Biochemist: The target is an S1 motif domain-containing protein from an unclassified Synechococcus, possibly just one domain of it: MARKNRRKIRGTDGDDELIGTKKKNKLYGYDGDDVIDGGAGGKNKAWGGNGADTFVTRDSKGYLKIMDFEVGRDLIEFCGCASTRIEMRGDNAWILKGSTVKAVVVGVDESDLTMDFANGIIF

The starting binder is an antibody Fv, numbered sequentially along each chain: VH: QVQLVQSGAEVKKPGASVKVSCKASGYNFADRDINWVRQAPGQGLEWMGWILAYARDTDYAQKVQGRVTMTADTSTSTAYMDLRSLRSDDTAVYYCARYNASSSVWAIDVWGQGTTVTVSS VL: DIVMTQTPLSLSVTPGQPASISCKSSQSLVLESGYTSLYWYLQKPGQPPQLLIYEVSNRFSGVPDRFSGSGSGTDFTLKISRVEAEDVGIYYCMQGLEDPITFGQGTKVEIK

The predicted pose of the binder on its target:
């Protein structure tokens, strides 16, 4: 069971589901295989921590800045929509649906990410 | 055994800075928050801020915002609290304390022994 | 900031008798998840604080069952069913709902 501070949402060392609010949140998964969802709205920073973590953008109005994405271990869920693309801005990979930002992957080059439209995941 | 061991007592003049260290052992230091709490003589506990070493993410109490920097060195499992522009009312015992995120306990559970900082003219 | 108010601020107890400490918060400590972010600490003379009770009523590992916590929302109580000499010190309630984390003023418990 994930516990929530108004500005900080902390999981446990077990597998957690963390859901952002309409406000700007910091989401900390710690250990375990966590699911981190941007929630109803707001600009959020997310740290998955150790484990195979899933960052969810679909069905969410929230905007995730993924601070510690681990290539080869973590996943990003998206709608699978053809309008979705990855765009580099500085050192960060920006995931866009049309003109709308859905996530920012900090310090990861787009060449290290794979979009699977059929399954709606980026890995 | 989880343990937090702090640096020794400091005597400072107003306007100086102090940097208190907090060395962790017995757990994965990078995966846990370290909170800093101080206690003026004969007074209660006052939270100063926290750092998550892995994320290098911090939050500070308003009263010390702009004068405090909290850092961590994961290679030595050591957290630091640097308080600048010291005043006589910064005289206190300074504690570091770990946030435990285990599935059974979600709390600040282990405290360092404390570091006495005396600020006098 | 969430203000935590303890009463009494001082308590003198005959050994073996009960003690009760009240903690009131200026706003509800209940998270959206239903979890209540209220904790109790004991600071024995010359020592750092130690965790007694987390999440209103859960005893931390090694804490004797003579300590119990209760309450909801904004009103909380720590009870010691039979005070012993080793229970002397200052008791603090703490909220972890939002930054700044805040403590009550402390309740000093002494033996008569």
């Amino acid at each position: 069971m994930a516990r929530k501070n108004r500005r900080k949402i902390r999981g446990t060392d077990g597998d957690d589901e963390l859901i952002g609010t309409k406000k700007k949140n910091k989401l900390y998964g710690y250990d375990g295989d966590d699911v981190i969802d941007g929630g109803a709205g707001g600009k959020n920073k997310a740290w998955g921590g150790n484990g195979a973590d899933t960052f969810v953008t679909r069905d969410s109005k929230g905007y995730l800045k993924i601070m510690d994405f681990e290539v080869g271990r973590d996943l990003i869920e998206f709608c699978g929509c053809a309008s979705t693309r990855i765009e580099m801005r500085g050192d960060n990979a920006w995931i866009l649906k049309g003109s709308t930002v859905k996530a920012v992957v900090v310090g990861v080059d787009e060449s290290d990410l794979t979009m699977d439209f059929a399954n709606g995941i980026i890995f | 055994q989880v343990q937090l061991v702090q640096s020794g007592a400091e005597v400072k003049k107003p306007g100086a800075s102090v940097k208190v260290s907090c060395k962790a052992s017995g757990y994965n230091f990078a995966d846990r928050d370290i909170n800093w709490v101080r206690q003026a003589p004969g007074q209660g506990l006052e939270w100063m801020g926290w750092i998550l070493a892995y994320a290098r993410d911090t939050d500070y109490a308003q009263k010390v915002q702009g004068r405090v920097t909290m850092t961590a060195d994961t290679s030595t499992s050591t957290a630091y609290m640097d308080l600048r522009s010291l005043r006589s009312d910064d005289t206190a015992v300074y504690y570091c304390a770990r946030y435990n995120a285990s599935s059974s306990v979600w709390a600040i559970d282990v405290w360092g022994q404390g570091t006495t900082v005396t600020v006098s003219s | 900031d969430i203000v935590m108010t303890q009463t009494p601020l001082s308590l003198s107890v005959t050994p073996g008798q009960p003690a009760s400490i009240s903690c009131k918060s200026s706003q509800s400590l209940v998270l959206e998840s239903g979890y209540t972010s209220l904790y109790w600490y004991l600071q024995k003379p010359g020592q750092p604080p130690q965790l007694l009770i987390y999440e209103v009523s859960n005893r931390f590992s090694g804490v004797p069952d003579r300590f119990s916590g209760s309450g909801s929302g904004t009103d909380f109580t720590l009870k010691i069913s039979r005070v012993e000499a080793e229970d002397v010190g200052i008791y603090y309630c703490m909220q972890g709902l939002e930054d700044p984390i805040t403590f009550g003023q402390g309740t000093k418990v002494e033996i008569k």

How does it sit?

Structural biologist: Every structure and outcome here is a computed estimate, and none is measured. Heavy Arg32, Asp33 and Asp57 form salt bridges with target Asp13, Arg10 and Lys26, respectively, and light Asp99 pairs with target Lys8. The heavy loops also rest against target Tyr28, Tyr30 and Trp47.

Biochemist: The first round combines heavy Ala101→Asp and light Glu32→Gln. The alanine lies against target Tyr30 and shares a backbone hydrogen bond with target Asp13; the glutamate grazes target Thr21. Is binding more or less avid?

Structural biologist: Less avid, the prediction suggests. No reliable pose emerges. A carboxylate near target Asp13 might be repelled, but either swap could be responsible.

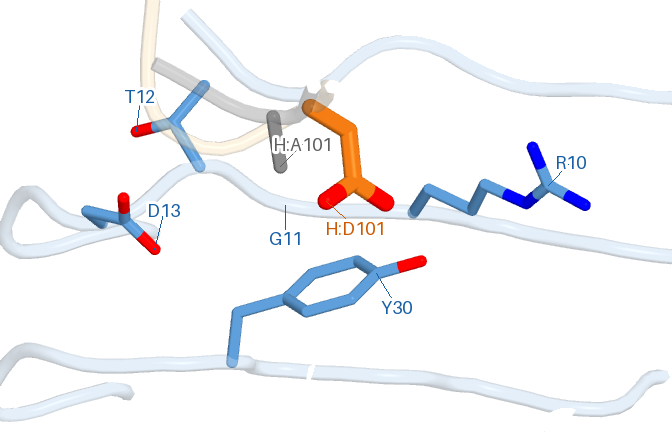
Heavy Ala101→Asp is overlaid on the earlier pose near target Asp13 and Tyr30, with the old side chain gray, the new one orange and target residues blue. These views use one predicted model apiece and draw its polar contacts as dashes; the description keeps to bonds found in a majority of the models.

Biochemist: Does light Glu32→Arg alone, at that glancing contact with target Thr21, tighten or loosen the modelled complex?

Structural biologist: It loosens it, leaving the binder's placement uncertain. Reversing the charge may be unfavorable near the target's basic N-terminal stretch.

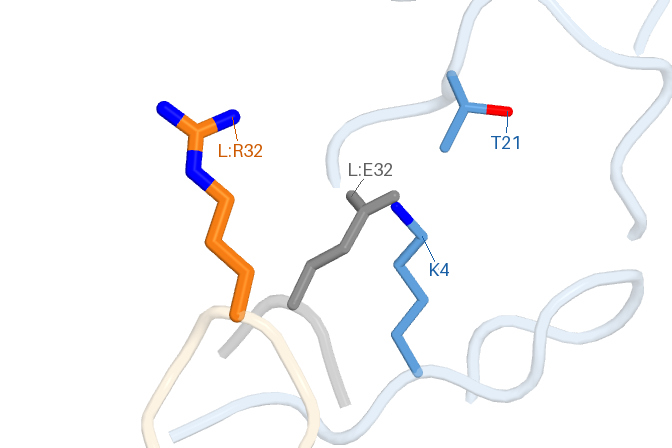
Light Glu32→Arg is overlaid on the earlier pose near target Lys4 and Thr21.

Biochemist: Next come heavy Asp57→Gln and light Leu31→Trp. The aspartate pairs with target Lys26, hydrogen-bonds to target Tyr28 and touches target Trp47; the leucine has no consistent partner. Does affinity improve?

Structural biologist: No, predicted affinity drops, and the pose is unresolved. Losing the salt bridge is a plausible cause, though the tryptophan may contribute.

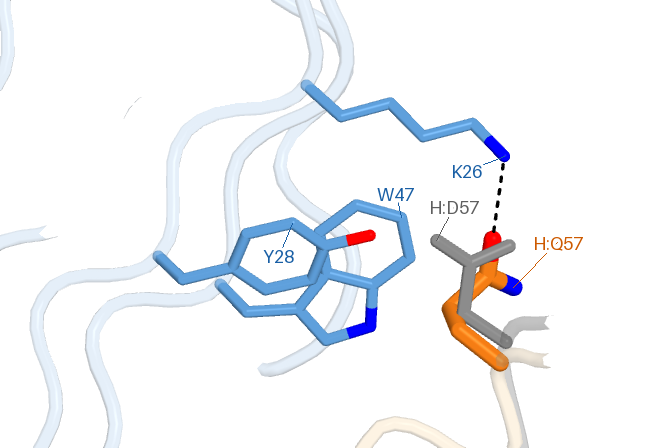
Heavy Asp57→Gln is shown with target Lys26, Tyr28 and Trp47.

Biochemist: Heavy Trp106 leans on target Thr12, while light Gly96 makes no lasting contact. After heavy Trp106→Tyr and light Gly96→Leu, is binding more or less avid?

Structural biologist: Apparently neither; predicted binding is about the same. Tyrosine still meets target Thr12 and leucine finds no partner, so another aromatic ring seems adequate here. Neither swap is kept.

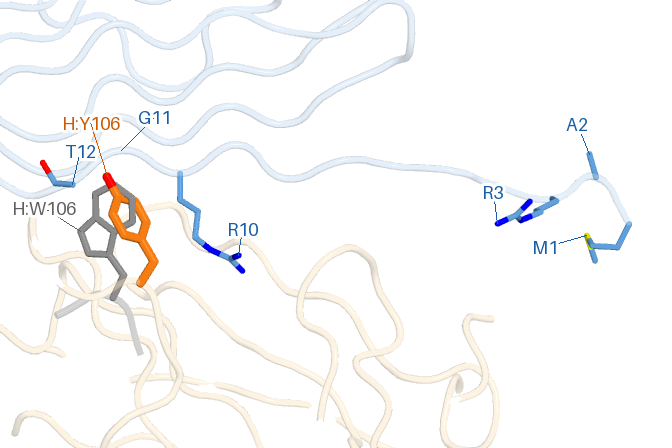
Heavy Trp106→Tyr is shown with target Arg3, Arg10, Gly11 and Thr12.

Biochemist: Back at the aspartate facing target Lys26, Tyr28 and Trp47, does heavy Asp57→Asn alone tighten or loosen the modelled complex?

Structural biologist: It loosens it, with no dependable pose. Asparagine is similar in size but neutral, which suggests that the charge matters beside target Lys26. The start remains the running best.

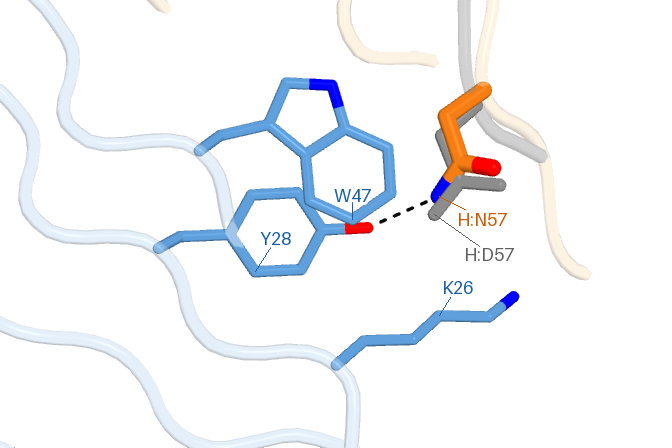
Heavy Asp57→Asn is shown with target Lys26, Tyr28 and Trp47.

Biochemist: Does heavy Ala101→Pro, at the contact with target Tyr30 and the Asp13 backbone, improve affinity?

Structural biologist: Yes, predicted affinity improves, making this the running best. Proline retains both contacts and adds packing against target Thr12. Heavy Arg32 gains a salt bridge to target Asp31, and heavy Trp106 a hydrogen bond to the target Gly11 backbone. The ring probably fills space while steadying the loop.

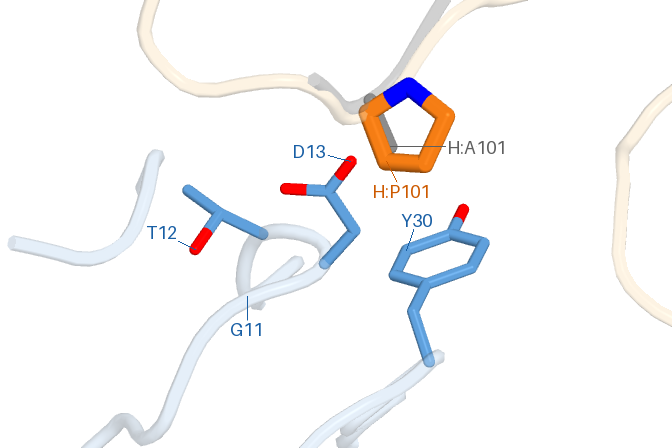
Heavy Ala101→Pro is shown with target Thr12, Asp13 and Tyr30.

Biochemist: On that background come heavy Ser102→Gly and light Tyr39→Arg. The serine brushes target Asp13, and the tyrosine has no regular target contact. Is binding more or less avid?

Structural biologist: Less avid, by prediction, so both are dropped. Contacts at these positions look unchanged and don't explain the decline.

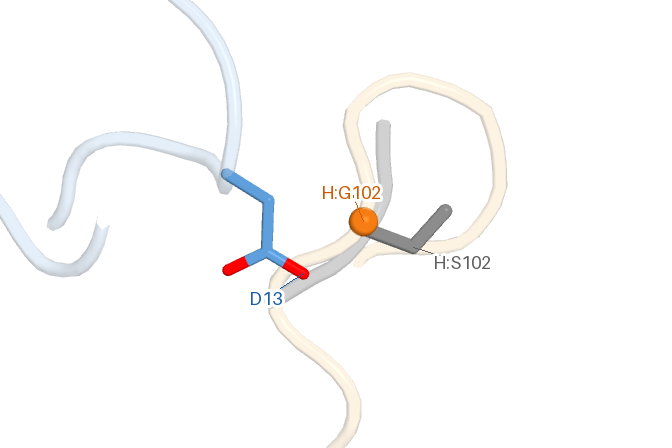
Heavy Ser102→Gly is shown with target Asp13.

Biochemist: In the running best, heavy Tyr99 touches target Arg10 and Tyr30, and light Leu31 now touches target Arg3 and Lys4. Do heavy Tyr99→Phe and light Leu31→Phe tighten or loosen the modelled complex?

Structural biologist: They tighten it greatly, and both carry forward. Heavy Phe99 stays against target Tyr30, and light Phe31 against target Arg3 and Lys4, whose long side chains may suit a flat ring. Hydrogen bonds appear from heavy Ser103 to target Asp13 and from the light Gly96 backbone to target Arg10, although heavy-chain salt bridges to target Arg10 and Lys8 disappear. Neither swap can take sole credit.

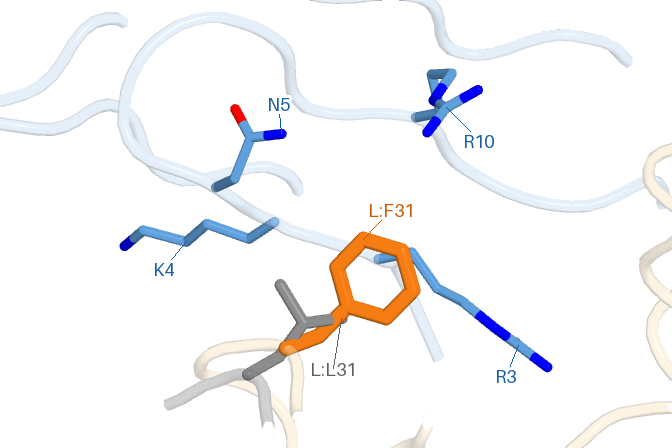
Light Leu31→Phe is shown with target Arg3, Lys4, Asn5 and Arg10.

Biochemist: The next round pairs heavy Asp59→Tyr with heavy Trp106→Asn. The aspartate skims target Arg7; the tryptophan now lies against target Arg3 and Arg10 and bonds to the Gly11 backbone. Does affinity improve?

Structural biologist: No, predicted affinity falls sharply. Neither new residue holds a contact, the pose shifts, and hydrogen bonds to target Asp13 and Arg10 are lost. Since tyrosine was tolerated at heavy 106, removing the aromatic ring is a likely cause, though the other swap may share the blame.

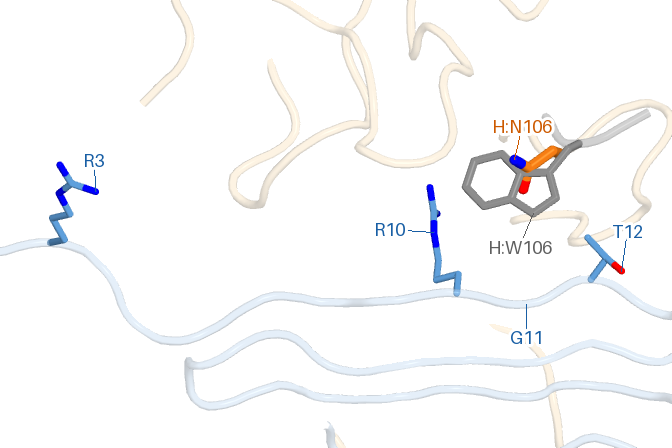
Heavy Trp106→Asn is shown with target Arg3, Arg10, Gly11 and Thr12.

Biochemist: Light Gly96 reaches target Arg10 through its backbone. After light Gly96→Met, is binding more or less avid?

Structural biologist: Apparently neither in the model, so glycine stays. The hydrogen bond survives, presumably because it needs no particular side chain.

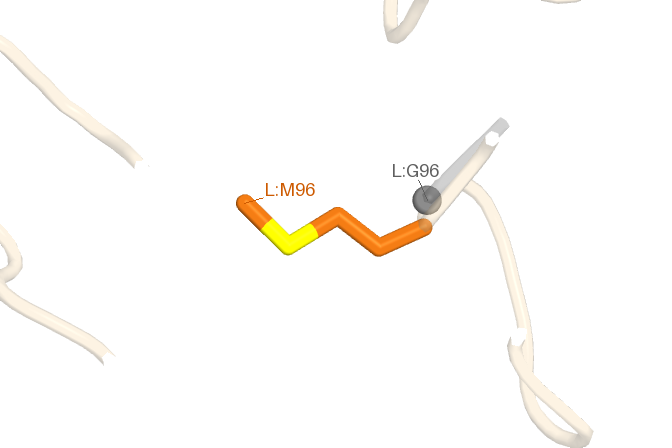
Light Gly96→Met is shown with no target residue close enough to draw.

Biochemist: Heavy Pro101 sits against target Thr12 and Tyr30, sharing a backbone bond with target Asp13. Does heavy Pro101→Asn tighten or loosen the modelled complex?

Structural biologist: It loosens it considerably, so proline stays. The local contacts persist, but among other rearrangements heavy Phe99 leaves target Tyr30 and heavy Ser103 loses a hydrogen bond to target Asp13. A flexible, polar residue may support the loop less well.

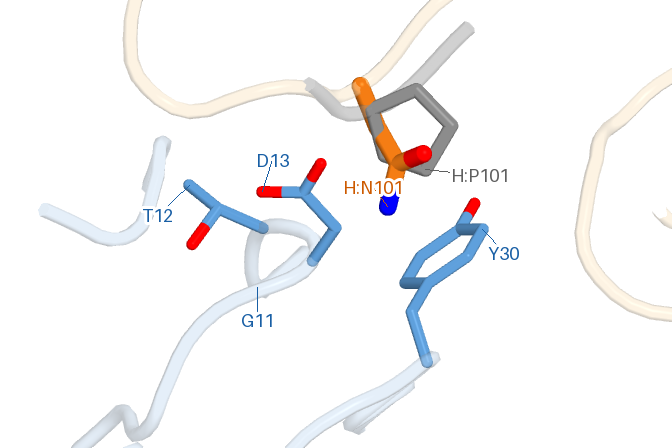
Heavy Pro101→Asn is shown with target Thr12, Asp13 and Tyr30.

Biochemist: Heavy Asp31 hydrogen-bonds to target Asn50 but sits near the like charge of target Asp31. Does heavy Asp31→Ser improve affinity?

Structural biologist: No, predicted affinity is about steady, and the swap is not kept. Serine only brushes target Tyr30, Asp31 and Asn50. Relief from repulsion may offset the lost bond.

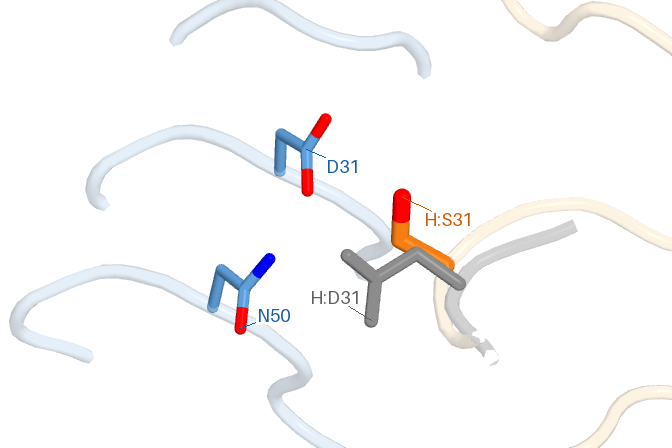
Heavy Asp31→Ser is shown with target Asp31 and Asn50.

Biochemist: Heavy Trp50 rests on target Lys8 and Tyr28, and light Tyr35 on target Met1 and Arg3. After heavy Trp50→Gln and light Tyr35→Glu, is binding more or less avid?

Structural biologist: More avid, the prediction suggests, and this becomes the running best. Heavy Gln50 hydrogen-bonds to target Arg10, light Glu35 forms a salt bridge with target Arg3, and heavy Asp59 pairs with target Lys8 and Lys26. Polar partners for these basic residues seem to outweigh the lost aromatic packing and light Gly96 bond, though the swaps' contributions can't be separated.

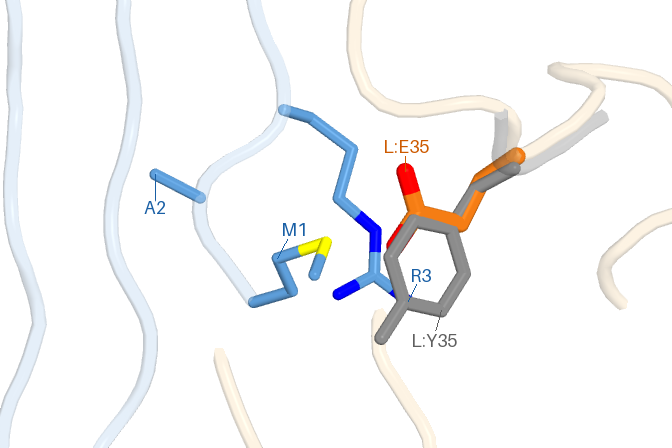
Light Tyr35→Glu is shown with target Met1, Ala2 and Arg3.

Biochemist: Heavy Asp31 still bonds to target Asn50, near target Asp31. Does heavy Asp31→Pro tighten or loosen the modelled complex?

Structural biologist: It loosens it greatly. Proline makes only glancing contacts, and the hydrogen bonds from heavy Gln50 to target Arg10 and heavy Ser103 to target Thr12 vanish. Serine gave up the target Asn50 bond at no apparent cost, so proline's backbone constraint is the likelier problem.

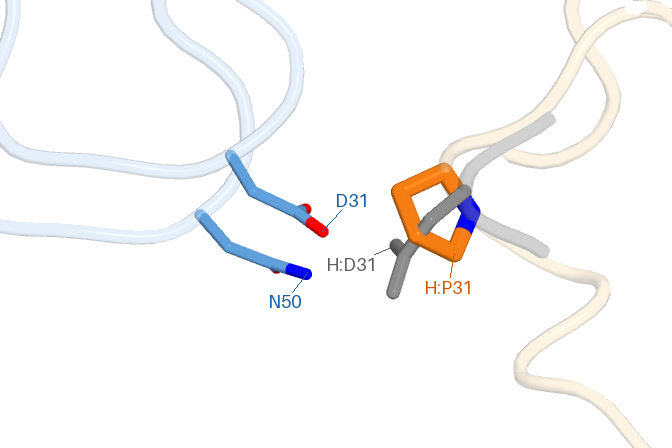
Heavy Asp31→Pro is shown with target Asp31 and Asn50.

Biochemist: Which design ranks best overall?

Structural biologist: The one carrying heavy Trp50→Gln, Tyr99→Phe and Ala101→Pro with light Leu31→Phe and Tyr35→Glu. It has a confidently modelled interface and is predicted to bind far better than the start: VH: QVQLVQSGAEVKKPGASVKVSCKASGYNFADRDINWVRQAPGQGLEWMGQILAYARDTDYAQKVQGRVTMTADTSTSTAYMDLRSLRSDDTAVYYCARFNPSSSVWAIDVWGQGTTVTVSS VL: DIVMTQTPLSLSVTPGQPASISCKSSQSLVFESGETSLYWYLQKPGQPPQLLIYEVSNRFSGVPDRFSGSGSGTDFTLKISRVEAEDVGIYYCMQGLEDPITFGQGTKVEIK

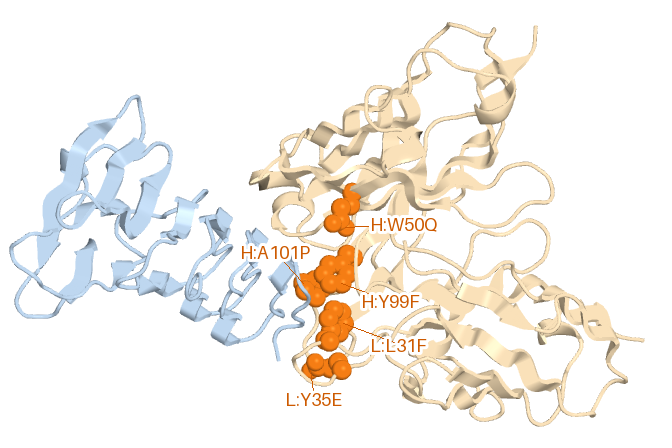
The whole final complex is shown with the target pale blue, the binder pale orange and side chains that differ from the start as orange spheres.

Biochemist: What does this target want from a binder?

Structural biologist: The predictions favor acidic side chains facing its basic ones: heavy Asp57 at target Lys26, heavy Asp59 and light Asp99 at target Lys8, light Glu32 at target Lys4, and light Glu35 at target Arg3. They favor proline at heavy 101, against target Thr12 and Tyr30. Evidence from paired swaps also supports an aromatic ring at heavy 106, phenylalanines at heavy 99 and light 31, and glutamine at heavy 50.

They argue against neutralizing heavy 57, reversing the charge at light 32, putting aspartate or asparagine at heavy 101, or placing proline at heavy 31. Extra bulk at light 96 brings no predicted gain.